# Designing a minibinder for a pectinesterase inhibitor domain

The target was a pectinesterase inhibitor domain-containing protein from Brassica oleracea.

Target sequence: MGADSILLTVTALNLTVFFAKSATKYIKNIPHSGNGLTRFEAGAVADCLEEIGDSVSELQDSLRELDSINHKDSSKFEMVMSDVKTWVSAALTNDDTCMDGFGQSAGAKAAVKDLVRGHVIKVSRMTSNALALINMYASTDVH

Starting binder sequence: DDDDDEELAAAVRKHRAVIEEARRRGDERLARLLEELLSILIMAFEDNAGESEALFRRFKSRVRAYDEENA

Co-folded model of the target and the binder:
Amino acid sequence: MGADSILLTVTALNLTVFFAKSATKYIKNIPHSGNGLTRFEAGAVADCLEEIGDSVSELQDSLRELDSINHKDSSKFEMVMSDVKTWVSAALTNDDTCMDGFGQSAGAKAAVKDLVRGHVIKVSRMTSNALALINMYASTDVH
Amino acid sequence: DDDDDEELAAAVRKHRAVIEEARRRGDERLARLLEELLSILIMAFEDNAGESEALFRRFKSRVRAYDEENA
Repeated sequence: MGADSILLTVTALNLTVFFAKSATKYIKNIPHSGNGLTRFEAGAVADCLEEIGDSVSELQDSLRELDSINHKDSSKFEMVMSDVKTWVSAALTNDDTCMDGFGQSAGAKAAVKDLVRGHVIKVSRMTSNALALINMYASTDVH
Repeated sequence: DDDDDEELAAAVRKHRAVIEEARRRGDERLARLLEELLSILIMAFEDNAGESEALFRRFKSRVRAYDEENA
């Protein structure tokens, strides 16, 4: 019963990875949209791409470890879920750090900030939804 | 970059296969939850974030009920 509901978590993580990669493609294209970036903006974009890349890596690590789950070995289950919670929480922090880098920056034009935030906020919300499902799954009585 | 678009299509196909498998096993409630989740996540990406968050909150309650009934 609870083992089947892990499919909800895996689905949420897989889709979050896709949308994070989609946001990366959009952000990479900002310099090519006919408006050059200042040196400051280019640096902030590069930092954000690194943060989202780390987020993707952590989500993928979470997916791989969920594949190893054995509910009958309760110590392994607890260790896996602890790692997954840690990685997905870190991914959420990476998403937020990208947005914070633009939101507090005096050197970035509002249009650049809005474009980056418009894509990354969606990723952050999806990562948060995935974390909520992880926490619910980790608390199930079915092992 | 075109690889990412194909990854979405593959992920959606894999998710739909998961839904079909749940139905084949007779777990229609799980199949409906999986469909709702896909809808909610796509809605979040398509700029309906406020509506998506409200739907996700109700969705979590349904997942909780499912887990409790099948505990």

All structures and effects on binding were predicted by computer rather than measured.

Trial 1. D27K was predicted to be harmless, with no real gain over the starting design, the first baseline. Binder loop residue D27 had sat near target D4, a like charge, and lysine replaced that pairing with a salt bridge. However, binder R25 lost its own salt bridge to the same aspartate, so one ion pair may simply have displaced another. The baseline was unchanged.

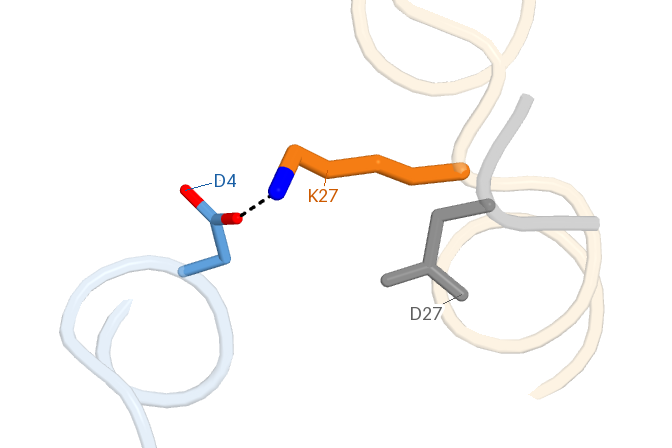
D27K is shown beside target D4, with the old side chain in gray, the new one in orange and target residues in blue. In every panel, a dashed line is a polar contact in that particular model; some don't hold up in repeat predictions, and the text doesn't count them.

Trial 2. H15P/F56L was expected to give a much weaker binder and was dropped. In the binder's first helix, H15 had hydrogen bonded to target T11, whereas proline only rested against it. In the third helix, F56 had covered target N129, A132 and L133, but the smaller leucine reached only N129. Proline tends to disrupt helices, so distortion and lost packing were both plausible causes.

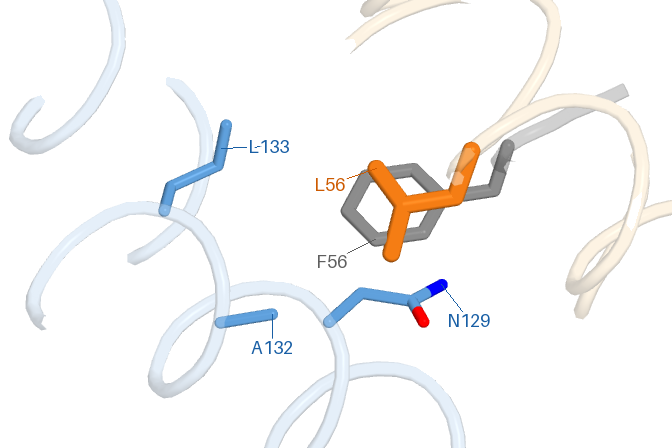
F56L is shown with target N129, A132 and L133.

Trial 3. A44D/D47E left predicted binding about the same. Binder A44, in the second helix, had only grazed target K122, and aspartate there formed a salt bridge with target R125. Glutamate at loop position 47 preserved the bridge to target K122. Meanwhile, binder E53 lost its bridge to R125 and a few other contacts fell away, again suggesting an exchange of partners without net benefit. Neither substitution was kept.

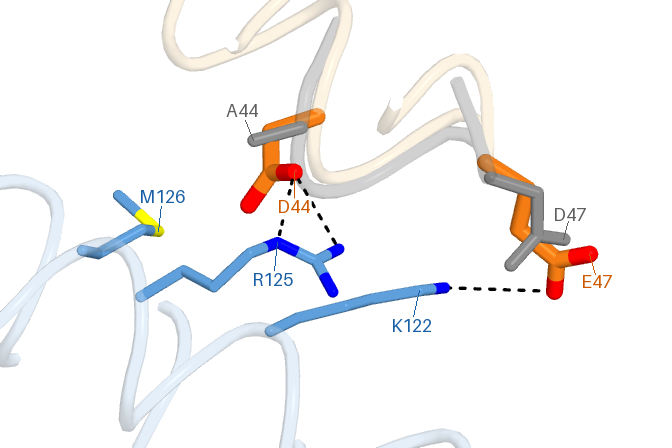
A44D/D47E is shown with target K122, R125 and M126.

Trial 4. K60R was predicted to be neutral. Both lysine and arginine at this site in the binder's third helix lay against target M136. Each has a long aliphatic stem that can meet a methionine while leaving the charged tip in water, which probably made them interchangeable. The baseline retained K60.

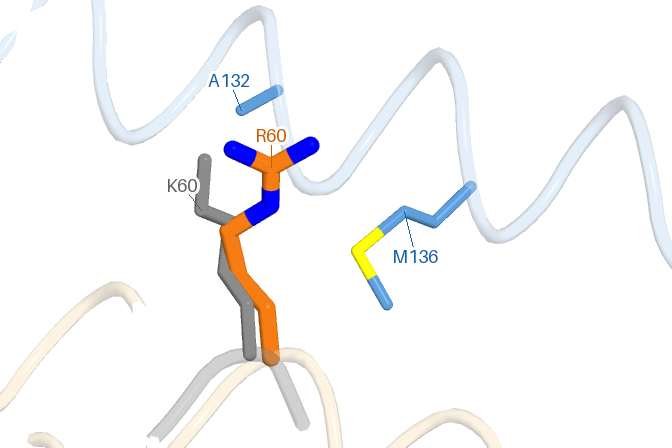
K60R is shown with target A132 and M136.

Trial 5. L37G/D47G/F56K/Y66R was predicted to be severely harmful and was discarded. The variant could not be placed reliably on the target, so only the old contacts were informative. Binder L37 had nestled against target L8, T11 and L133, and F56 against N129, A132 and L133. Binder D47 had paired with target K122, and Y66 had touched target S5. Removing one hydrophobic side chain and charging another around target L133 could have undermined the center of the interface, though no substitution was tested alone.

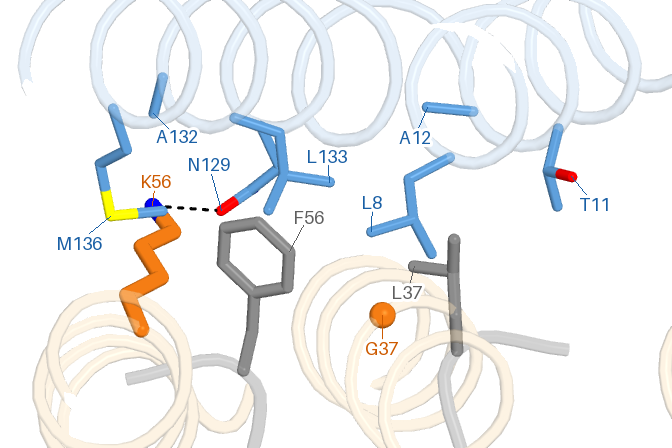
L37G and F56K are shown with target L8, T11, A12, N129, A132, L133 and M136.

Trial 6. F45Y/A71D made little predicted difference and was not adopted. At the end of the binder's second helix, tyrosine kept the contact of F45 with target F19 and the backbone hydrogen bond to target K122, though it no longer packed against that lysine. Binder H15 also lost its hydrogen bond to target T11. Terminal A71 had just brushed target V142, and aspartate found no lasting partner. Either aromatic ring appeared adequate at position 45.

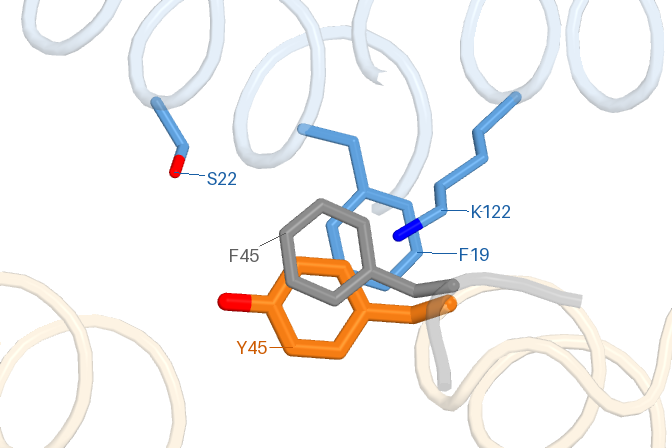
F45Y is shown with target F19, S22 and K122.

Trial 7. D4M/Y66M was expected to produce a weaker binder, so the baseline stood. Near the start of the binder's first helix, D4 had leaned on target K25, while methionine met S22 and Y26 instead. In the third helix, replacing Y66 shifted its contact from target S5 to M1. Binder A11 gained contact with target F18, but the hydrogen bond from binder H15 and the salt bridge from binder E53 disappeared. The cost could not be assigned to either methionine.

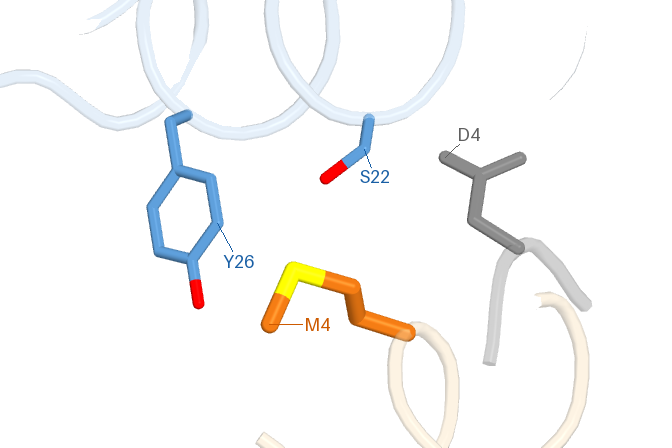
D4M is shown with target S22 and Y26, with the old binder overlaid on the new pose.

Trial 8. D2E/D5N/L30F/F56M was predicted to be very harmful and was set aside. No dependable binding arrangement emerged. Binder D2 and D5 had made no persistent target contact, which cast more suspicion on the other two sites. L30, in the second helix, had fitted against target D4 and L8, where phenylalanine might have been too bulky. Methionine at binder position 56 removed the ring beside target L133, as had both earlier replacements there, always alongside other changes.

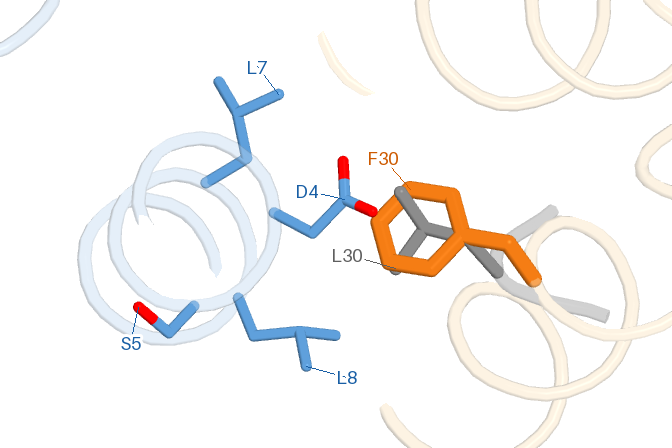
L30F is shown with target D4, S5, L7 and L8.

Trial 9. A11Y/D67E was predicted to be helpful and became the baseline. Binder A11, in the first helix, had scarcely reached target L15. Tyrosine spread across target N14 and L15 and hydrogen bonded to the backbone of T11. In the third helix, E67 kept the aspartate's hydrogen bond to target S5 and contact with T140, while adding packing against S5. Filling unused space at position 11 was an appealing explanation, but the longer glutamate could also have contributed.

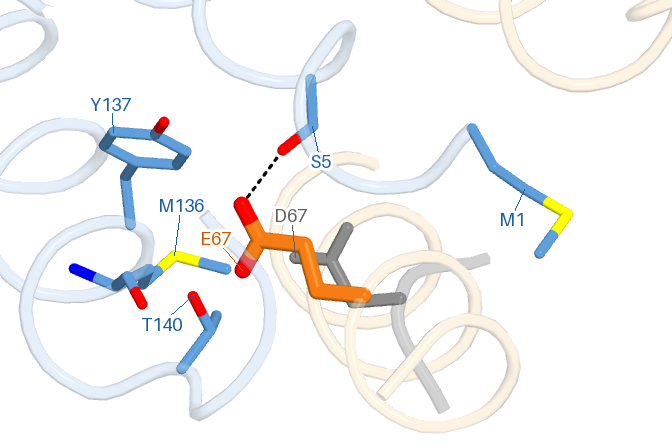
D67E is shown with target M1, S5, M136, Y137 and T140.

Trial 10. L8M/L41M/D47N/E67R was expected to bind about as well as the new baseline and was not retained. Methionine preserved the contacts of binder L8 with target F18 and F19, and those of binder L41 with target A12, L15 and M126, consistent with its similar hydrophobic character. Uncharged N47 gave up the salt bridge to target K122. Binder R67 left target S5 and T140 to pack against Y137 and hydrogen bond to the backbone of M136 and Y137. Gains and losses may have offset one another.

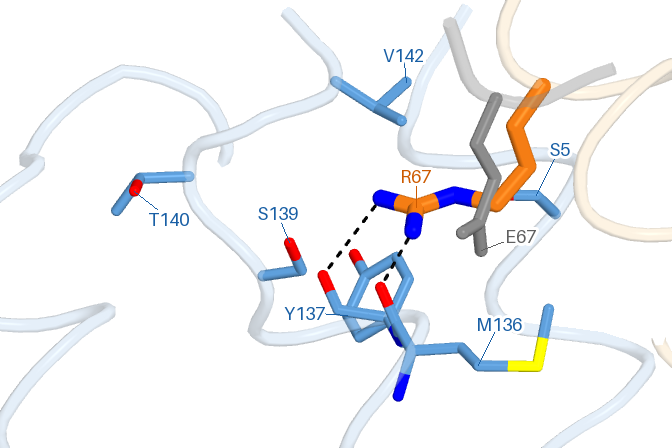
E67R is shown with target S5, M136, Y137, S139, T140 and V142.

Trial 11. D4L was expected to make a stronger binder and was carried forward. In the baseline, binder D4 had formed a hydrogen bond with target S22 and a salt bridge with K25. Leucine packed against both instead, and came out ahead even though binder D47 also lost its bridge to target K122. Exposed polar contacts compete with water, so covering this surface with a nonpolar group may have been worth more. Methionine had not brought a predicted gain here in trial 7, but it had been accompanied by Y66M.

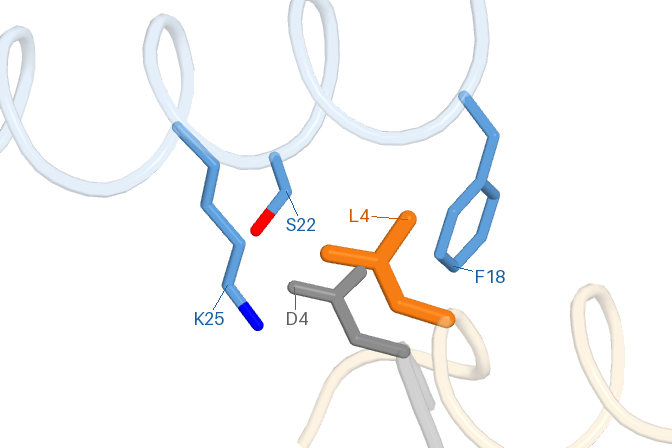
D4L is shown with target F18, S22 and K25.

Trial 12. E7D/R57E was predicted to be harmful and was rejected. Binder E7, in the first helix, lay against target F18, as did the shorter aspartate. Neither residue at position 57, in the third helix, engaged the target consistently, and binder D47 even recovered its salt bridge to target K122. The contacts therefore did not explain the result. Aspartate's lower helix propensity or the charge reversal might have affected the binder itself.

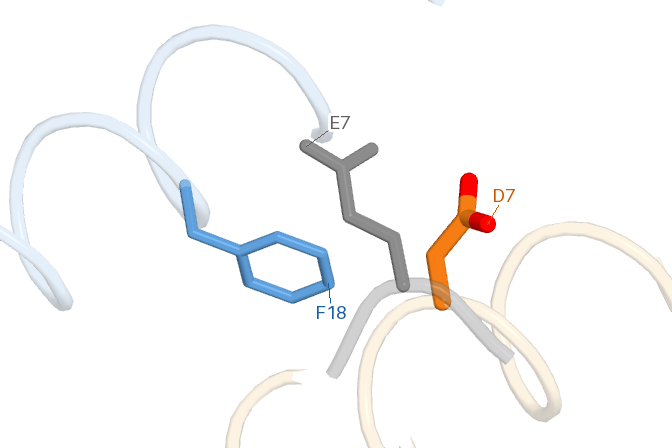
E7D is shown with target F18.

Trial 13. With L8Y/R57E, the design was expected to be a weaker binder, and the baseline was kept. Binder L8, in the first helix, had contacted target F18, and tyrosine reached both F18 and F19. Position 57 again stayed clear of the target. The rigid, hydroxyl-bearing ring may have fitted less well than leucine or methionine, but R57E was shared with the previous trial and could have accounted for both declines.

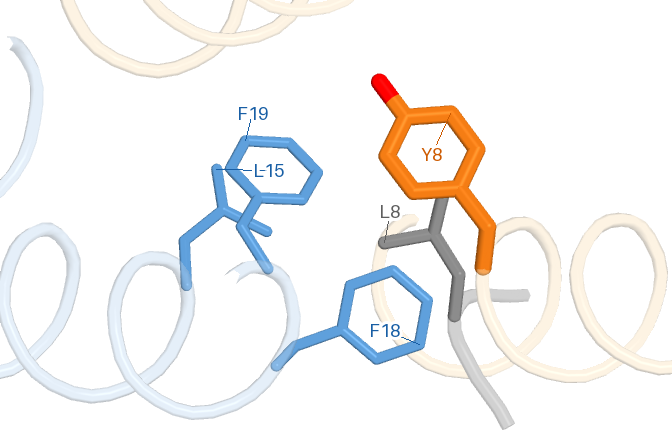
L8Y is shown with target L15, F18 and F19.

Trial 14. I40S was predicted to be strongly harmful and was abandoned. Neither isoleucine nor serine at this site in the binder's second helix made sustained contact with the target. Nevertheless, binder L37 lost contact with target L133, and binder Y66 with target S5. Isoleucine probably helped hold the binder's helices in position, a role that small, polar serine could not fill.

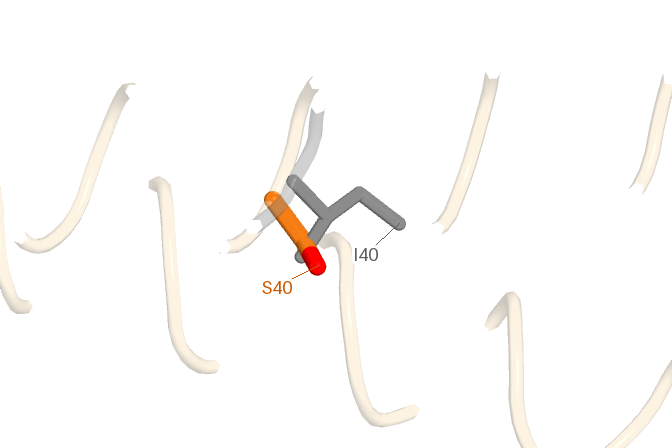
I40S is shown with no target residue near enough to be drawn.

Trial 15. Y11L/V18M/G50D/S52A was predicted to be helpful and replaced the baseline. Binder L11 kept the tyrosine's contacts with target N14 and L15 and added F18, a suitable partner for leucine. Binder V18 had skimmed target L7, and methionine extended that light contact to V10 and T11. Positions 50 and 52, in the third helix, remained off the interface, although replacing glycine and serine might have steadied that helix. Elsewhere, binder H15 gained a hydrogen bond to target N14, L41 met target T11, and D47 regained its bridge to target K122. The credit could not be divided among the substitutions.

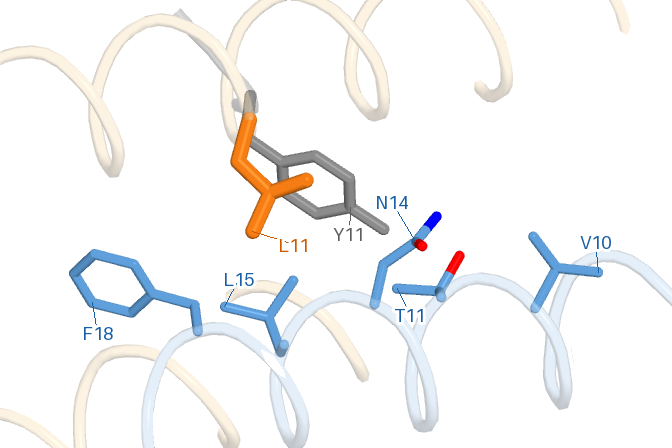
Y11L is shown with target V10, T11, N14, L15 and F18.

Trial 16. For E7D/K14R, the predicted effect was harmful, and neither substitution was accepted. Binder position 7 still touched target F18, and arginine at binder position 14, like lysine, hardly reached target N14. However, neighboring binder H15 lost both its packing and its hydrogen bond with N14, hinting at a shift in the first helix. E7D had now appeared in two unfavorable pairs, making it suspect without isolating its effect.

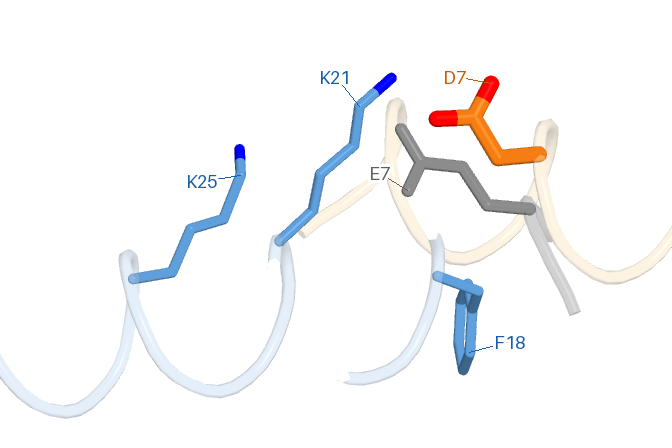
E7D is shown with target F18, K21 and K25.

The best design came from trial 15 and differed from the start by D4L/A11L/V18M/G50D/S52A/D67E. It was expected to be a much stronger binder than the starting design, and its interface was modelled with confidence.

Final binder sequence: DDDLDEELAALVRKHRAMIEEARRRGDERLARLLEELLSILIMAFEDNADEAEALFRRFKSRVRAYEEENA

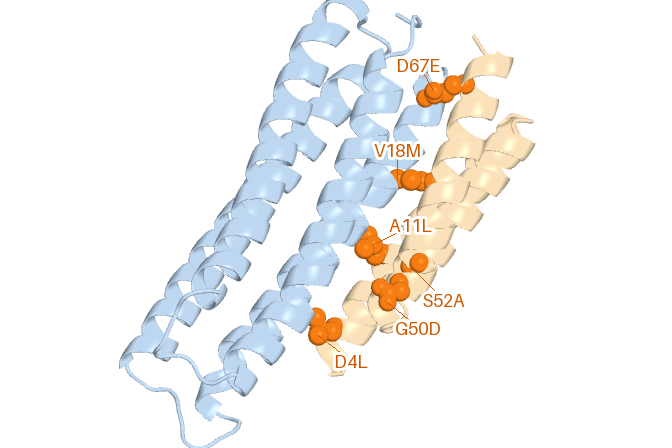
The final complex is shown with the target in pale blue, the binder in pale orange and the side chains that differ from the start as orange spheres.

Overall, the predictions favored broad hydrophobic coverage of the target's helices. Binder L30, L34, L37 and V63 surrounded target L8, while L37 and F56 met target L133. Binder L41, where methionine also seemed acceptable, covered target L15 and M126. Around target F18 and F19, the preferred design had leucines at binder positions 4, 8 and 11 and an aromatic ring at 45. Of the retained substitutions, only D4L showed its predicted benefit alone.

Among polar residues, the predictions supported keeping binder H15 for hydrogen bonds to target T11 and N14, and a long side chain at binder position 60 against target M136. An acid at binder position 47 could pair with target K122, but that bridge appeared dispensable, and new salt bridges to target D4 or R125 brought no predicted gain.

The clearest change to avoid was replacing binder I40 with a small polar residue, even though it lay off the interface. The predictions also argued against replacing F56, introducing H15P or L37G, enlarging L30 or L8 to an aromatic residue, and using E7D or R57E, although those warnings all came from combined substitutions.